Designing a nanobody against a HicA family toxin

How does a binder grip a surface where greasy side chains sit among charges of both signs? That is the problem posed by this site on a bacterial addiction module toxin of the HicA family. Its helices and loops offer valines and leucines to pack against, but acidic and basic residues lie close by, and covering a charge without giving it a partner is costly.

The target sequence: MPRIPGVNHLDAVRALEKVGFRIIRQGKHIIMSDGVRQVALPRHNPIKAFTMGGIVQDAGLTVAEFRQLLSVRCQRHCVADRLVRRLD

The starting nanobody (VHH): ELQLVESGGGLVQAGGSLTVSCAASGSISGLIRMGWSRQAPGKERELVAEIFGTGVPLYADTVKGRFTISRDNAKNTLYLQMNSLKPEDTAMYYCAARDRSRGRGRPYAYWGQGTQVTVSG

All the complexes here are computer models, and the binding outcomes are predicted from them, not measured. Numbering runs sequentially along each chain and follows no antibody scheme.

At the start, the binder's CDR2 residues F52, T54, V56 and L58 lie across target K18, V19, L61, E65, Q68 and L69. Binder R33 forms a salt bridge with target E65, while CDR3 reaches toward target D34, V36 and R37. Each variant makes substitutions in the current lead, the best binder so far.

What happens with T to D at position 54 and L to H at position 58?

Result: Predicted binding is sharply reduced. Binder T54 normally hydrogen bonds to the target's K18 backbone and rests against its K18 and V19, while binder L58 lies against target E65, Q68 and L69. The variant has no reliable docked position, perhaps because both replacements are more polar.

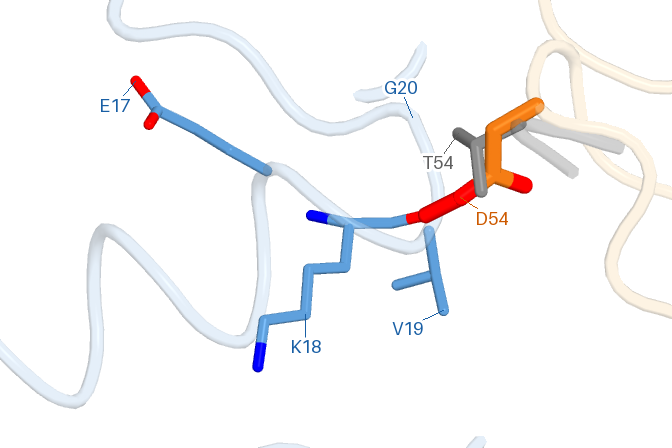
T to D at position 54 near target K18 and V19, with the old side chain gray, the new one orange and target residues blue. Dashes in these pictures mark polar contacts in a single prediction; the description keeps to bonds found in a majority of the models.

What about R to H at position 33 with Y to R at position 59?

Result: Predicted affinity is much lower, and the model cannot place the binder with confidence. Histidine is shorter than arginine and mostly neutral, so it probably cannot keep the salt bridge to target E65. Binder Y59 only grazes target Q68, though its replacement may also matter.

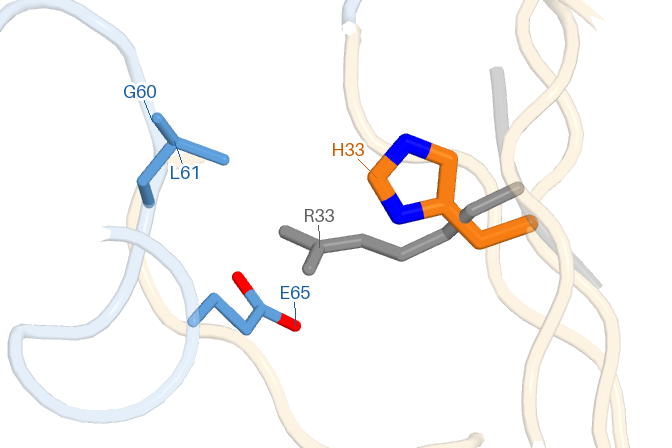
R to H at position 33, beside target G60, L61 and E65.

How does CDR2 respond to T to N at position 54, V to W at position 56 and P to I at position 57?

Result: The variant is predicted to bind far more weakly, with no dependable binding geometry. Binder T54 and V56 both sit against target K18, whereas binder P57 makes no lasting contact. Tryptophan may be too bulky here, and asparagine lacks threonine's methyl group.

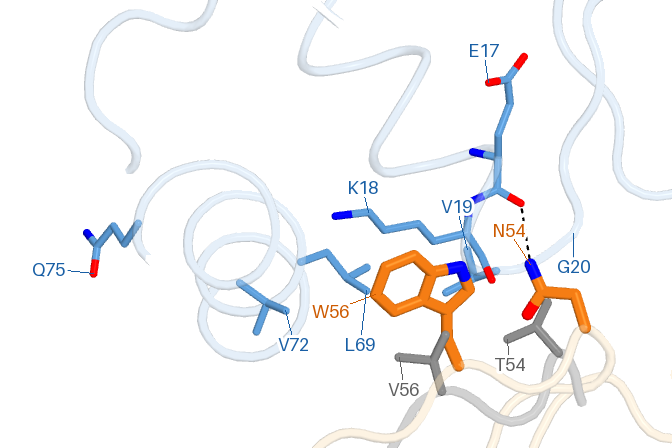
T to N at position 54 and V to W at position 56, with target K18, V19 and L69.

What follows from F to V at position 52 and S to D at position 101?

Result: Predicted binding is reduced, and the binder's placement becomes uncertain. The ring of binder F52 covers target V19 and L61, a hydrophobic patch that valine may be too short to reach. Binder S101, in CDR3, only brushes target R37 in the lead.

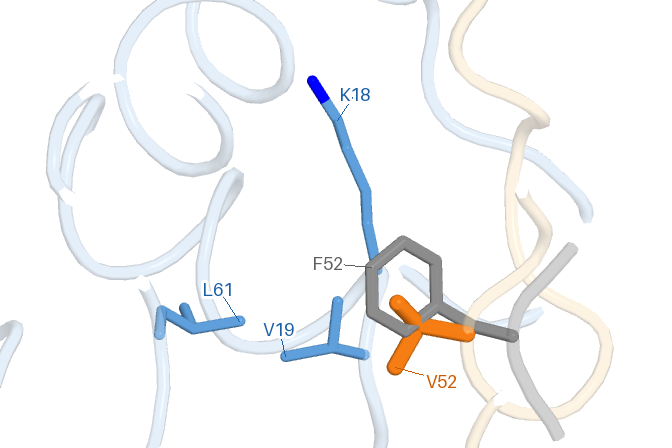
F to V at position 52, overlaid on the earlier pose, with target K18, V19 and L61.

What if E to R at position 50 accompanies S to D at position 101?

Result: Predicted binding is improved, and this variant becomes the current lead. Binder E50 holds a negative charge beside target E65; R50 instead forms a salt bridge with it and hydrogen bonds to the target's G60 backbone. Binder D101 has no stable contact, so the charge reversal is the likelier cause.

The binder also shifts, bringing its I32 against target V36. Its R33 leaves target E65 for a salt bridge with target D34, close to the like charge of target R37.

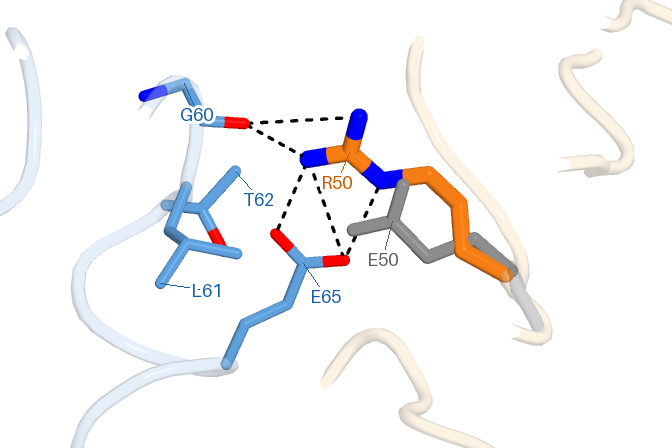
E to R at position 50 near target G60 and E65, with the old binder overlaid on the new pose.

What does R to E at position 50 do alongside P to I at position 57?

Result: Predicted affinity is lower. Glutamate again faces target E65, binder R33 swings back to that residue from target D34, and binder I32 loses target V36. Position 57 gives up only a faint contact with target Q68, which points to renewed repulsion at position 50.

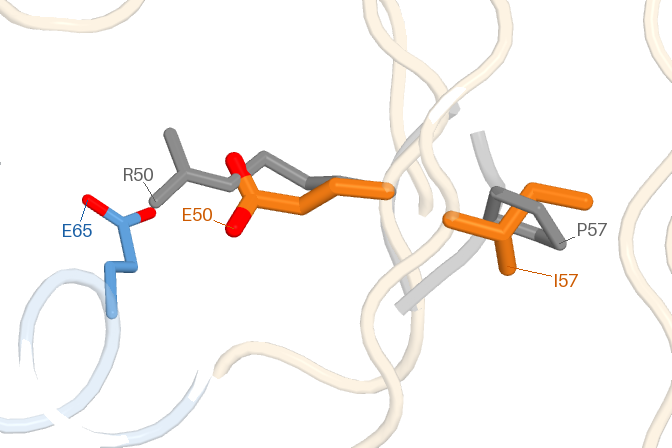
R to E at position 50 and P to I at position 57, with target E65 and the old binder overlaid on the new pose.

How do V to Q at position 56 and L to G at position 58 fare?

Result: Predicted binding is greatly reduced, and no convincing complex emerges. Glycine removes the side chain that lies against target E65, Q68 and L69, while glutamine replaces a compact nonpolar neighbor of target K18. Lost packing is a plausible explanation.

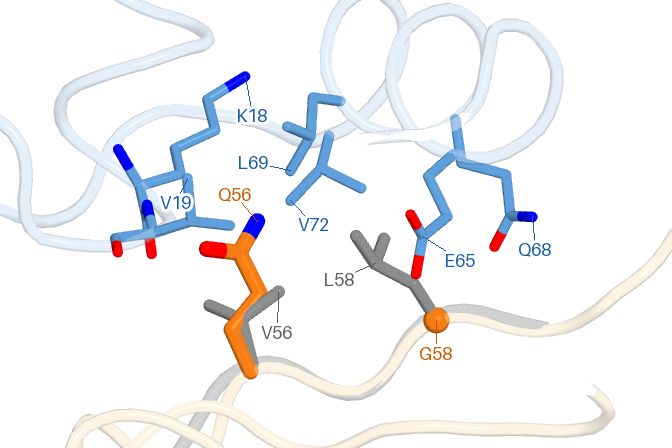
L to G at position 58 and V to Q at position 56, overlaid on the earlier pose, with target K18, E65, Q68 and L69.

What comes of T to D at position 54 with P to I at position 57?

Result: This pair is predicted to bind much more weakly, without a well-defined pose. Binder P57 scarcely meets target Q68, so suspicion falls on position 54. Aspartate might seem a natural partner for target K18, but threonine's hydrogen bond is to that residue's backbone, and a carboxylate may sit poorly against target V19.

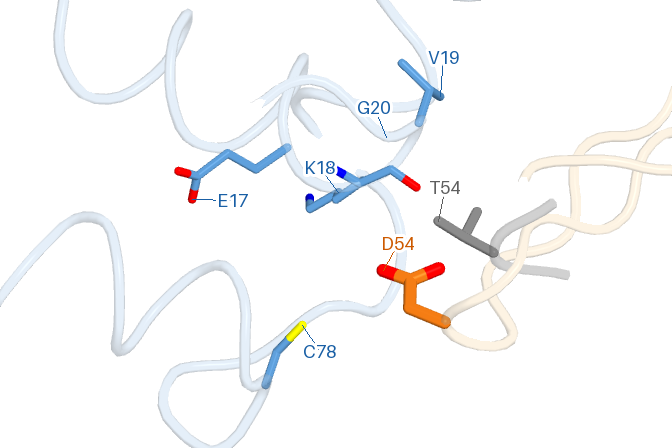
T to D at position 54, with target E17, K18, V19 and G20.

What about R to H at position 50 and L to I at position 58?

Result: Predicted affinity is far lower, and the docking is unreliable. Histidine is unlikely to reproduce arginine's bonds to target E65 and G60. Isoleucine stays hydrophobic but branches nearer the backbone, which may alter its fit against target Q68 and L69. The effects cannot be separated.

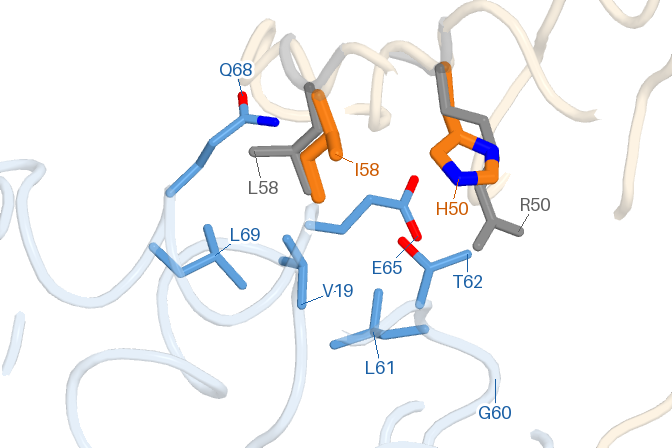
L to I at position 58 and R to H at position 50, overlaid on the earlier pose, with target G60, E65, Q68 and L69.

What happens when G to S at position 30 joins R to E at position 50?

Result: Predicted binding is reduced. Position 30 has no persistent contact either way, while binder E50 presses against the like charge of target E65. The pose shifts, and binder I32 and R33 lose target V36 and D34, respectively. Again, an acid seems the poorer choice at position 50.

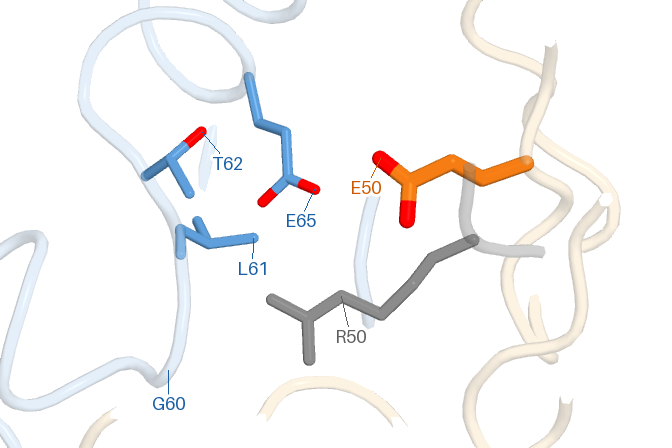
R to E at position 50, beside target G60, T62 and E65.

How does the lead take T to D at position 54, L to N at position 58 and A to D at position 109?

Result: Much weaker binding is predicted, with no trustworthy pose. Binder A109 has no regular target partner. The likelier trouble is polar groups replacing threonine against target K18 and V19 and leucine against target L69.

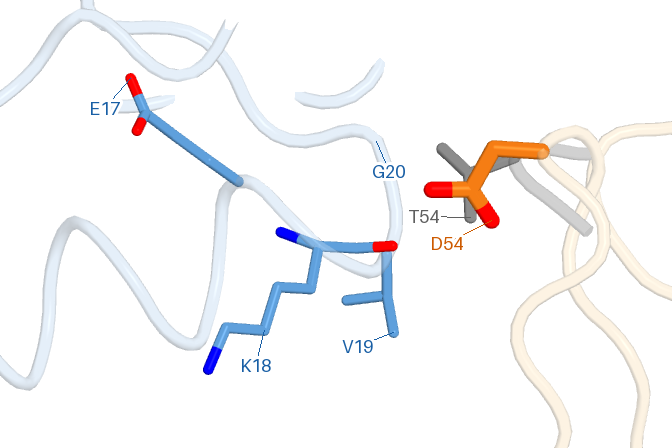
T to D at position 54, overlaid on the earlier pose, with target K18 and V19.

In CDR3, what is the effect of R to S at position 100 and P to N at position 107?

Result: The variant is predicted to bind more tightly and becomes the current lead. Binder N107 settles against target V36, where proline has no consistent contact. Position 100 still skims target G35 and V36, but no longer target D34. The new packing may help, as may having less positive charge in a loop near target R37.

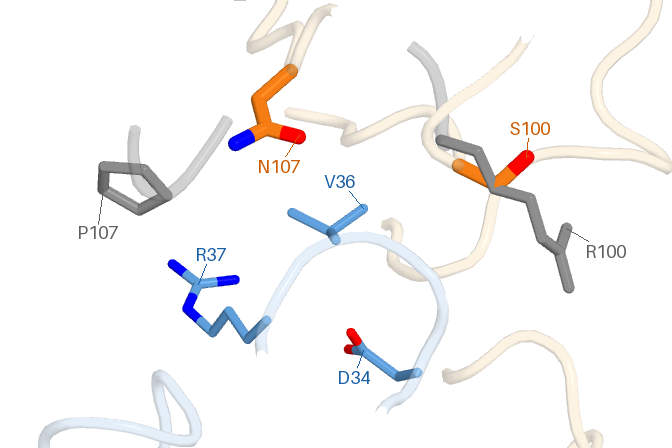
R to S at position 100 and P to N at position 107, with target D34, V36 and R37.

What do P to T at position 57, G to P at position 105 and R to E at position 106 do together?

Result: Predicted affinity is higher, and all three substitutions pass into the current lead. None of the old residues holds a steady contact. Now binder P105 and E106 make backbone hydrogen bonds to target R37, and binder T57 lightly touches target Q68. Proline may stiffen the loop and glutamate may suit the nearby positive charge, although no salt bridge appears and no single substitution can take the credit.

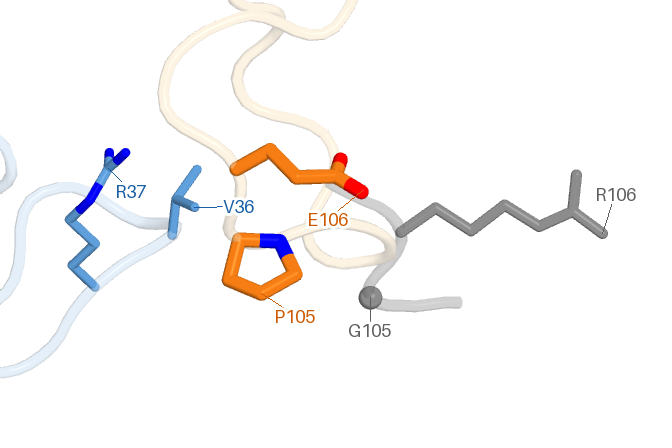
G to P at position 105 and R to E at position 106 near target V36 and R37, with the old binder overlaid on the new pose.

What about R to L at position 33 with N to V at position 107?

Result: Predicted binding is strongly reduced. In the lead, binder R33 pairs with target D34 and hydrogen bonds to the backbone of target A59 and G60, while binder N107 now hydrogen bonds to target R37. Neither nonpolar replacement keeps a stable contact, and binder I32 loses target V36. These losses apparently outweigh any relief from removing a positive charge near target R37.

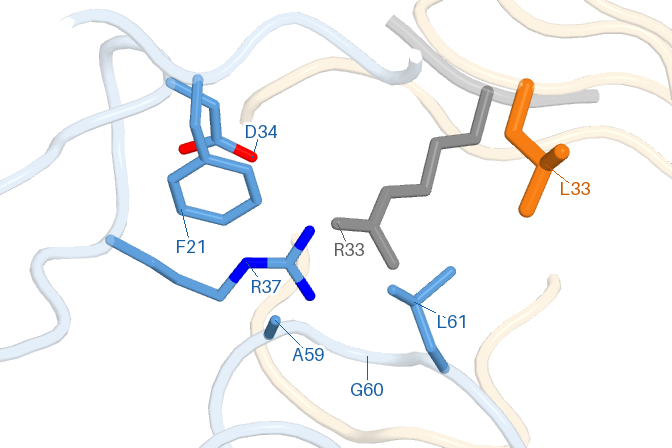
R to L at position 33, with target D34, R37, A59 and G60.

What follows from I to W at position 32, V to D at position 56 and D to L at position 101?

Result: Predicted affinity is much lower, and the model finds no clear arrangement. Tryptophan may crowd target V36 where isoleucine fits, and aspartate may be a poor substitute for valine's packing against target K18. Binder D101 has only a glancing contact with target V36 to lose.

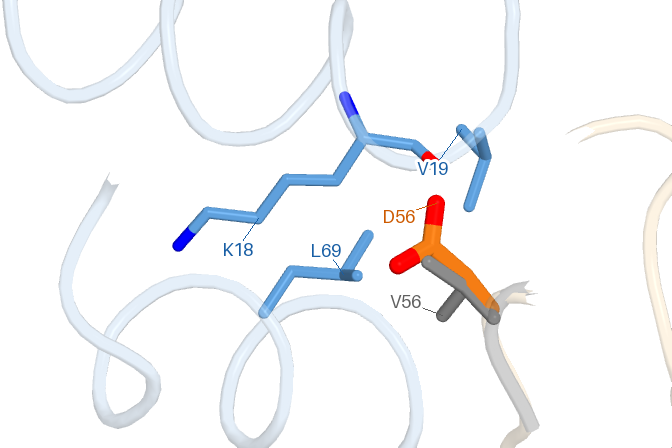
V to D at position 56, overlaid on the earlier pose, with target K18, V19 and L69.

How do L to R at position 58 and R to T at position 102 fare?

Result: The variant is predicted to bind far more weakly and cannot be docked with confidence. Binder R102 has no sustained contact, making position 58 the likelier cause. Despite the nearby negative charge of target E65, arginine may not fit where leucine nestles against target Q68 and L69.

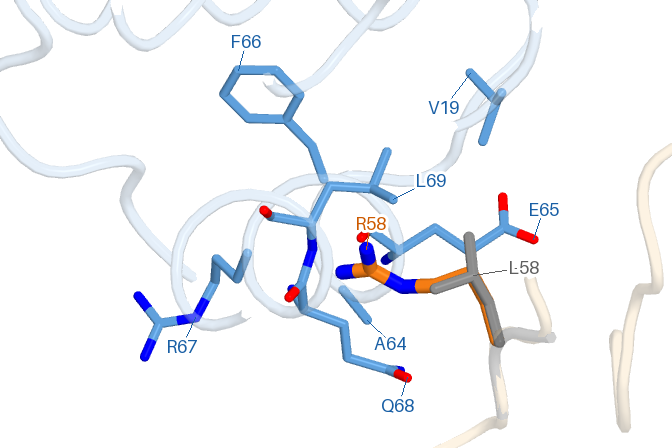
L to R at position 58, overlaid on the earlier pose, with target E65, Q68 and L69.

The best design overall carries E to R at position 50, P to T at position 57, R to S at position 100, S to D at position 101, G to P at position 105, R to E at position 106 and P to N at position 107. It is predicted to bind much more tightly than the starting nanobody, with moderate confidence in the modeled interface.

Its sequence: ELQLVESGGGLVQAGGSLTVSCAASGSISGLIRMGWSRQAPGKERELVARIFGTGVTLYADTVKGRFTISRDNAKNTLYLQMNSLKPEDTAMYYCAARDSDRGRPENYAYWGQGTQVTVSG

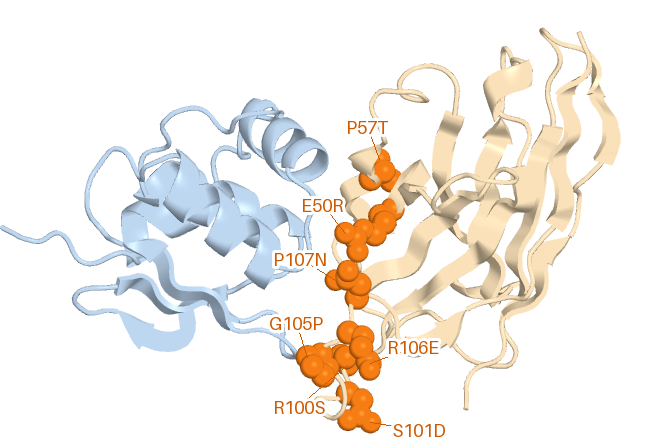
The final complex, with the target pale blue, the binder pale orange and side chains that differ from the start as orange spheres.

The predictions favor a binder that preserves its CDR2 packing: aromatic F52 over target V19 and L61, compact T54 and V56 against target K18, and L58 against target E65, Q68 and L69. Around that core, they favor arginines at binder positions 50 and 33, reaching target E65 and D34 as well as nearby backbone. Binder I32 supplies a nonpolar partner for target V36, while the backbone of binder P105 and E106, together with polar N107, hydrogen bonds to target R37.

Because the substitutions come in groups, lessons about single positions remain inferences. Still, the predictions argue against an acid at binder position 50, shorter replacements for either arginine, and charge or large size changes in the CDR2 packing residues. Before matching a target charge, check what the existing residue does: an opposite charge appears useful here when it replaces a repulsion, and costly when it displaces snug, uncharged packing.